# Antibody swaps against a PadR family regulator

The surface this antibody Fv covers spans helices, strands and connecting loops of a PadR family transcriptional regulator from Micromonospora. All structures and outcomes here are computed, and none is measured at the bench.

Target: MDLSEQTFLILSALADQPRHGYAVVREVDQMTDGRIRLRAGTLYGALDRLVAQGLIAPDHDEVEKGRLRRFYKLTDAGADAIRAESQRMAGAVRLAEERLSKRAARNTPRLGTTG

Starting Fv: VH: DVQLQESGPSLVKPSQTLSLTCSVTGDSITSDSWSWIRKFPGNRLEYMGYVVRDGTTYYNPSLKSRISITRDTSKNQYYLDLNSVTTEDTATYYCANYQLAYWGQGTLVTVSA VL: DIVLTQSPATLSVTPGNSVSLSCRASQSIIMGLHWYQQKSHESPRLLIKYIDFRQSGIPSRFSGSGSGTDFTLSINSVETEDFGMYFCQQNDAAPSTFGGGTKLEIK

Numbering runs sequentially along each chain. Antibody residues are marked heavy-chain or light-chain, and unmarked numbered residues belong to the target. Each trial is built on and compared with the current lead, initially the starting Fv.

## Trial 1: phenylalanine in place of heavy-chain Tyr58

Problem: This CDR-H2 tyrosine rests against Gly66. What does removing its hydroxyl do?

Solution: The swap is strongly disfavored by the calculation, and no reliable complex emerges. The tyrosine shows no hydrogen bond, so its contacts leave this unexplained.

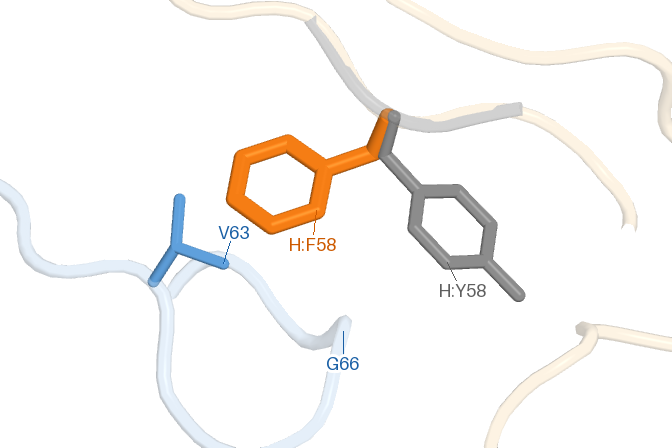
Phenylalanine (orange) in place of heavy-chain Tyr58 (gray), overlaid on the earlier pose near target Val63 and Gly66 (blue). Dashes in these pictures mark polar contacts in a single prediction; the text follows the consensus of the predictions, so the two can differ.

## Trial 2: phenylalanine in place of heavy-chain Tyr98

Problem: This CDR-H3 tyrosine lies against Leu68 and hydrogen-bonds to its backbone. How does phenylalanine compare?

Solution: It is predicted to impair binding severely, leaving the placement uncertain. The ring survives, so the hydroxyl's bond probably matters.

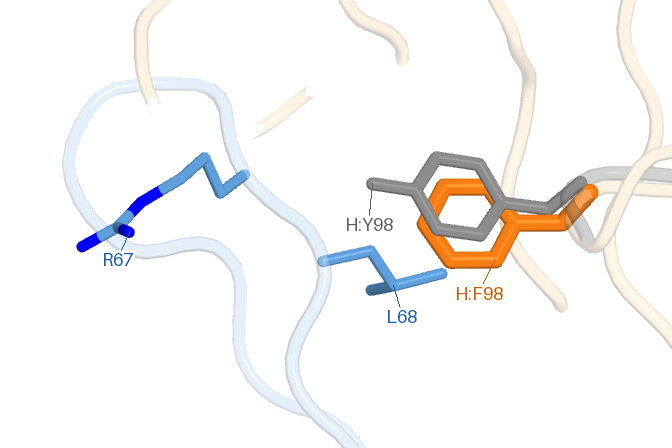
Phenylalanine in place of heavy-chain Tyr98, overlaid on the earlier pose near Arg67 and Leu68.

## Trial 3: threonine in place of light-chain Asp92

Problem: This CDR-L3 aspartate has a backbone hydrogen bond with Arg67. Does its side chain matter?

Solution: The swap is predicted to be highly deleterious, with no trustworthy pose. Threonine could keep a backbone bond, so losing negative charge near Arg67 may be responsible.

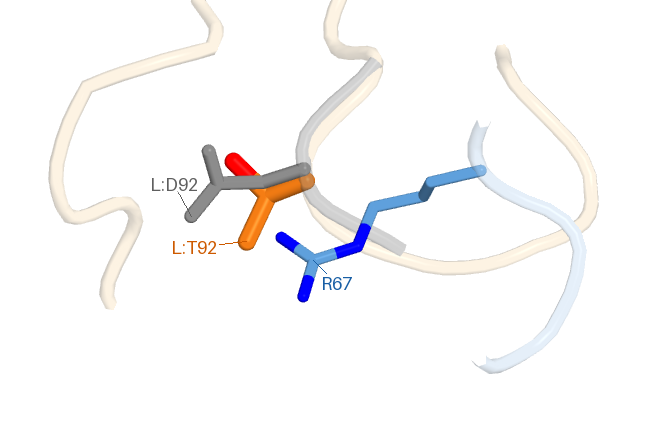
Threonine in place of light-chain Asp92, overlaid on the earlier pose near Arg67.

## Trial 4: arginine in place of heavy-chain Tyr98

Problem: The tyrosine contacts Leu68 through packing and a hydrogen bond. What happens with a flexible, charged donor?

Solution: The calculation strongly disfavors it and settles on no binding mode. Arginine probably cannot position its donors as the rigid ring positions its hydroxyl.

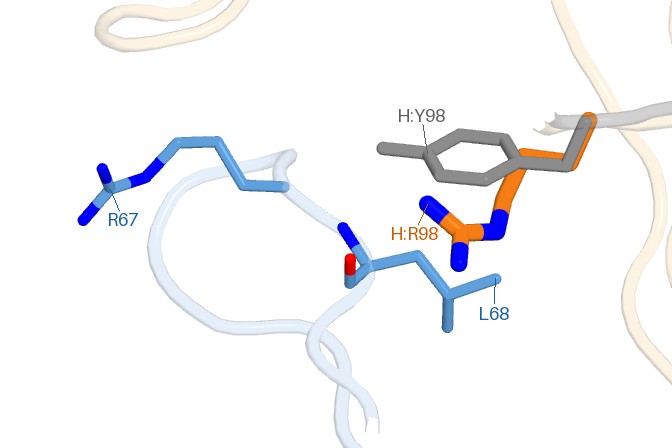
Arginine in place of heavy-chain Tyr98, overlaid on the earlier pose near Arg67 and Leu68.

## Trial 5: isoleucine in place of heavy-chain Tyr98, threonine in place of light-chain Asp52

Problem: The tyrosine holds Leu68, while the CDR-L2 aspartate salt-bridges Arg39 and hydrogen-bonds to Gly41's backbone. How does the pair fare?

Solution: Predicted binding is greatly impaired, and the complex is poorly defined. The earlier trials cast suspicion on losing tyrosine, but neither swap is isolated.

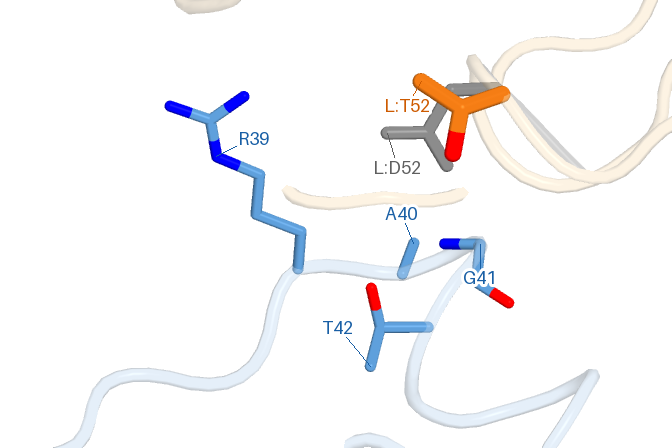
Threonine in place of light-chain Asp52, near Arg39 and Gly41.

## Trial 6: glutamate in place of heavy-chain Gln99, aspartate in place of light-chain Met31

Problem: The CDR-H3 glutamine has no stable target contact, and the CDR-L1 methionine nestles against Tyr22, Ala40 and Tyr44. What do two acids do?

Solution: Together they are predicted to improve binding, and this design becomes the current lead. The glutamate grazes Arg70 and the aspartate salt-bridges Arg67. Further bridges join heavy-chain Asp32 to Arg70 and light-chain Asp92 to Arg67. Charge complementarity is the likely reason, though neither swap can be credited alone.

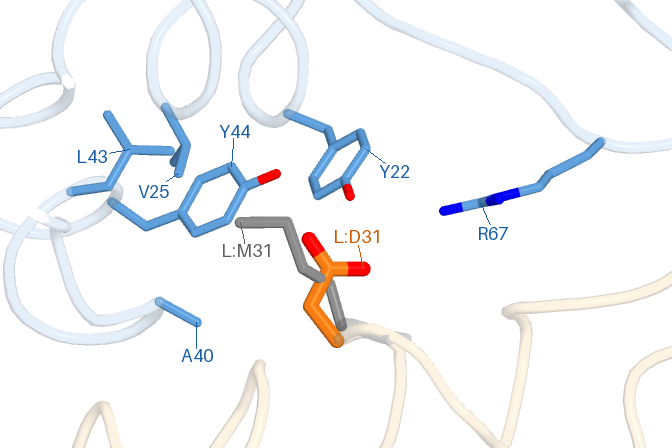
Aspartate in place of light-chain Met31, near Tyr22, Ala40, Tyr44 and Arg67.

## Trial 7: asparagine in place of heavy-chain Tyr50, isoleucine in place of light-chain Tyr50

Problem: The heavy-chain tyrosine touches Leu68 and hydrogen-bonds to Gly66's backbone, while the light-chain one covers Ala40 and Tyr44. How do smaller residues compare?

Solution: The pair is predicted to be severely deleterious and yields no dependable pose. Losing either broad ring, or both, could be responsible.

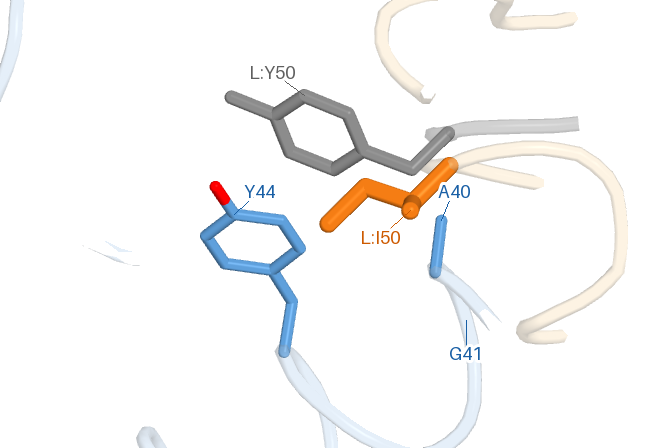
Isoleucine in place of light-chain Tyr50, near Ala40, Gly41 and Tyr44.

## Trial 8: glutamine in place of heavy-chain Ser33

Problem: This CDR-H1 serine just brushes Asp61 and Leu68. What does a longer side chain do?

Solution: It is disfavored by the calculation. Glutamine presses on Leu68, but heavy-chain Asp32 loses its Arg70 bridge and light-chain Asp92 its backbone bond with Arg67. The added bulk may displace its neighbors.

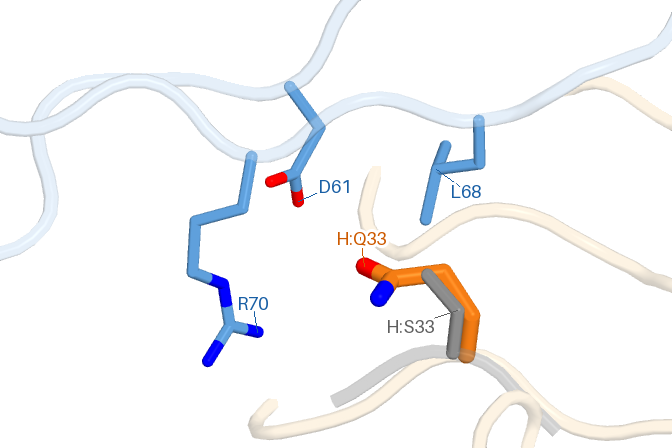
Glutamine in place of heavy-chain Ser33, near Asp61, Leu68 and Arg70.

## Trial 9: serine in place of light-chain Asp52

Problem: The aspartate pairs with Arg39 and Gly41's backbone. How does serine fare?

Solution: The swap is predicted to be neutral, so the current lead stands. Serine only skims Gly41, and light-chain Phe53 loses contact with Tyr44. A new bridge from heavy-chain Glu99 to Arg70 may compensate.

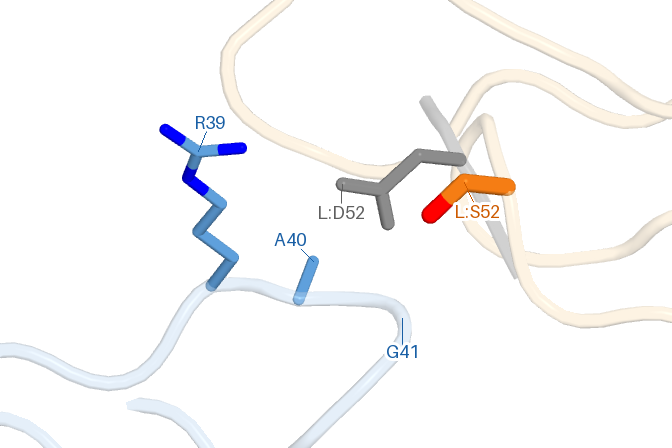
Serine in place of light-chain Asp52, near Arg39 and Gly41.

## Trial 10: leucine in place of light-chain Phe53

Problem: This CDR-L2 ring lies across Gly41, Tyr44 and Gly45. How does a smaller hydrophobe compare?

Solution: Leucine is favored by the calculation and joins the current lead. It retains the Tyr44 and Gly45 contacts and may fit the helix more comfortably, though no new contact explains the gain.

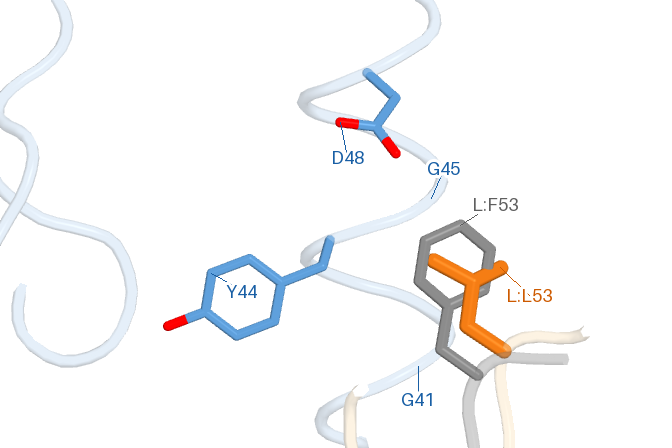
Leucine in place of light-chain Phe53, near Gly41, Tyr44 and Gly45.

## Trial 11: aspartate in place of light-chain Ala93

Problem: This CDR-L3 alanine makes no lasting target contact. What does another acid do?

Solution: Predicted binding is essentially unchanged, and the swap is dropped. Aspartate finds no steady partner either, suggesting that charge alone is not enough.

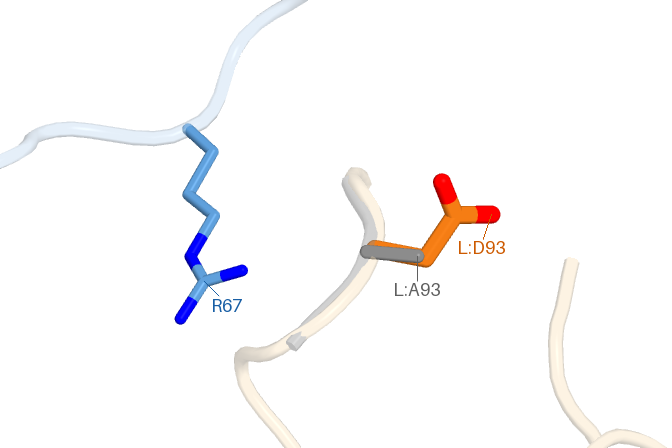
Aspartate in place of light-chain Ala93, near Arg67.

## Trial 12: alanine in place of light-chain Tyr50

Problem: The tyrosine sits on Ala40 and Tyr44. What follows from trimming it?

Solution: The swap is predicted to impair binding. Alanine reaches only Tyr44, and light-chain Lys49 loses a salt bridge with Asp48. The ring probably steadies CDR-L2 against the helix.

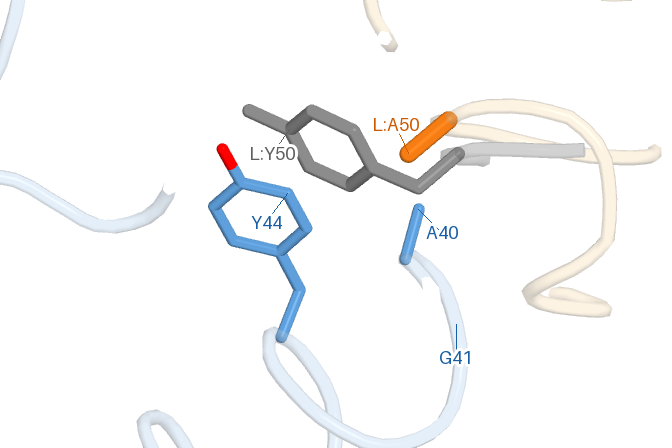
Alanine in place of light-chain Tyr50, near Ala40 and Tyr44.

## Trial 13: methionine in place of heavy-chain Ser33, lysine in place of heavy-chain Glu99

Problem: The serine lightly touches Asp61 and Leu68, and the glutamate grazes Arg70. How does this combination fare?

Solution: It is heavily disfavored by the calculation, which finds no convincing arrangement. Crowding by methionine and repulsion between lysine and Arg70 are both plausible, but inseparable here.

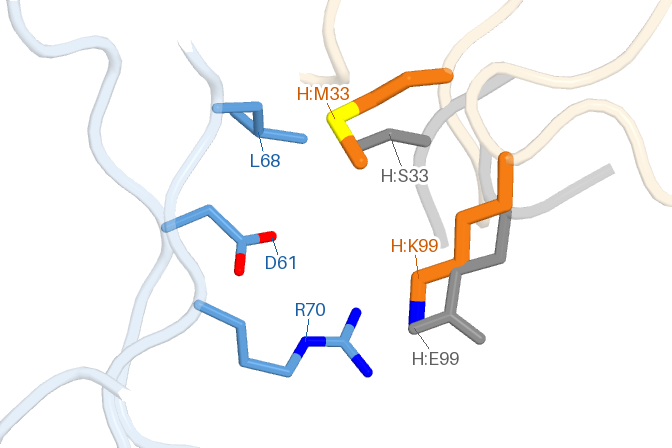
Methionine and lysine in place of heavy-chain Ser33 and Glu99, near Asp61, Leu68 and Arg70.

## Trial 14: serine in place of light-chain Tyr50, phenylalanine in place of light-chain Leu53

Problem: The tyrosine contacts Ala40 and Tyr44, and the leucine Tyr44 and Gly45. What does relocating the aromatic ring do?

Solution: The predicted effect is deleterious. Serine touches only Tyr44, while phenylalanine covers Gly41, Tyr44 and Gly45. Bridges from heavy-chain Asp32 to Arg70 and light-chain Lys49 to Asp48 disappear. Trials 10 and 12 suggest both swaps contribute.

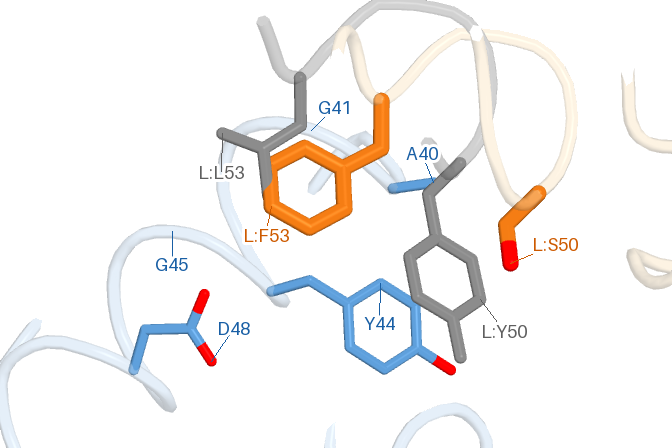
Serine and phenylalanine in place of light-chain Tyr50 and Leu53, near Ala40, Gly41, Tyr44 and Gly45.

## Trial 15: glutamate in place of light-chain Ile30

Problem: This CDR-L1 isoleucine leans on Tyr22. How does a charged residue compare?

Solution: Glutamate is predicted to be beneficial and enters the current lead. It keeps the Tyr22 contact while salt-bridging Arg26 and Arg69. Light-chain Asp31 now meets Tyr22 and Tyr44, and light-chain Tyr50 gains a backbone-to-backbone bond with Gly41, although heavy-chain Asp32 releases Arg70. Adding charge pairs without sacrificing packing likely explains the gain.

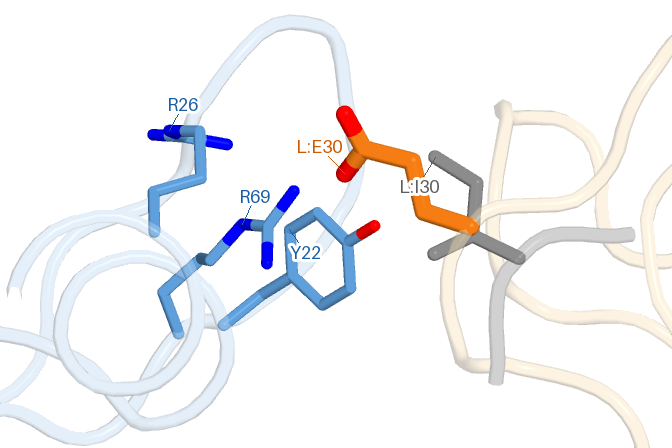
Glutamate in place of light-chain Ile30, near Tyr22, Arg26 and Arg69.

## Trial 16: glutamine in place of heavy-chain Tyr58, glutamate in place of heavy-chain Tyr98

Problem: The first tyrosine touches Gly66, and the second packs against and hydrogen-bonds to Leu68. How do flexible polar residues fare?

Solution: The calculation disfavors them. Glutamine shifts to Val63, and glutamate touches Leu68 without the hydrogen bond. Heavy-chain Tyr50 now bonds to Leu68's backbone, perhaps softening the loss. Neither swap is isolated.

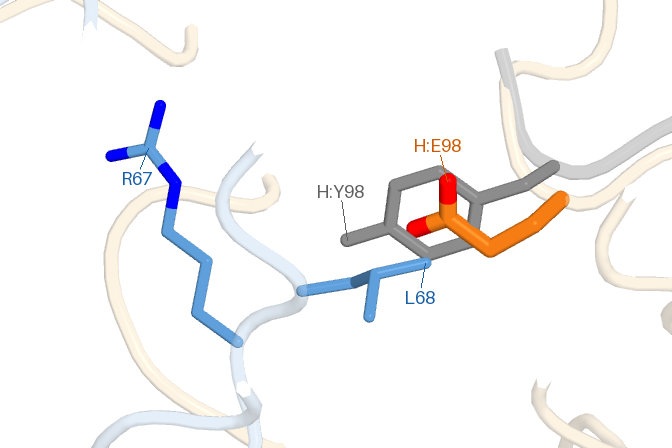
Glutamate in place of heavy-chain Tyr98, near Arg67 and Leu68.

## Trial 17: arginine in place of heavy-chain Ser31

Problem: This CDR-H1 serine has no persistent target contact. What does a positive charge do here?

Solution: The predicted effect is neutral, and the current lead stays. Arginine also remains clear of the target, which probably explains the tolerance.

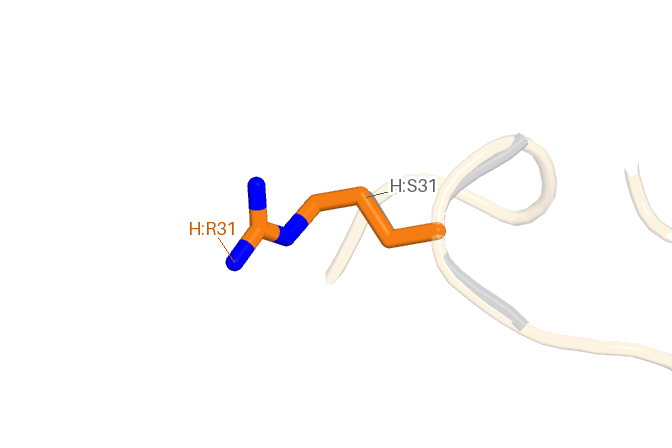
Arginine in place of heavy-chain Ser31, with no target residue close enough to draw.

## What this target wants from a binder

The best design comes from trial 15 and carries heavy-chain Glu99 with light-chain Glu30, Asp31 and Leu53. It is predicted to bind far better than the starting Fv, with a confidently modelled interface.

Final Fv: VH: DVQLQESGPSLVKPSQTLSLTCSVTGDSITSDSWSWIRKFPGNRLEYMGYVVRDGTTYYNPSLKSRISITRDTSKNQYYLDLNSVTTEDTATYYCANYELAYWGQGTLVTVSA VL: DIVLTQSPATLSVTPGNSVSLSCRASQSIEDGLHWYQQKSHESPRLLIKYIDLRQSGIPSRFSGSGSGTDFTLSINSVETEDFGMYFCQQNDAAPSTFGGGTKLEIK

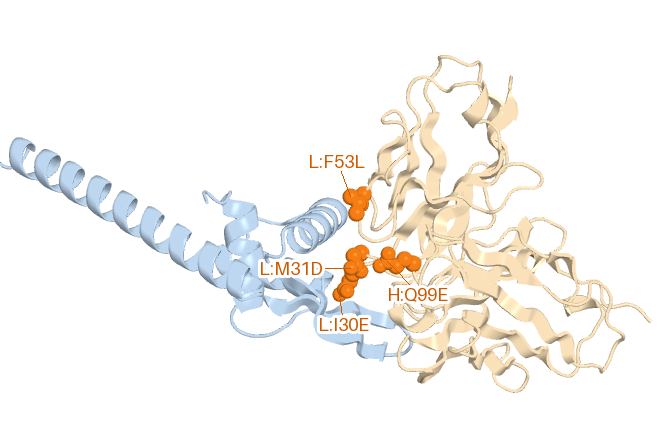
The final complex, with the target pale blue, the binder pale orange and changed side chains as orange spheres.

The predictions favor acids that reach the target's arginines: light-chain Glu30 for Arg26 and Arg69, and light-chain Asp31 and Asp92 for Arg67. Heavy-chain Glu99 is supported only in combination, and light-chain position 52 tolerates serine.

Around Gly66 and Leu68, they favor tyrosines at heavy-chain positions 58 and 98, and probably 50. Against the helix bearing Tyr44, they favor light-chain Tyr50 and Leu53.

They argue against removing those tyrosines, even for phenylalanine at heavy-chain 58 or 98, against enlarging heavy-chain Ser33, and tentatively against lysine beside Arg70. Added charges that reach no partner bring no predicted gain.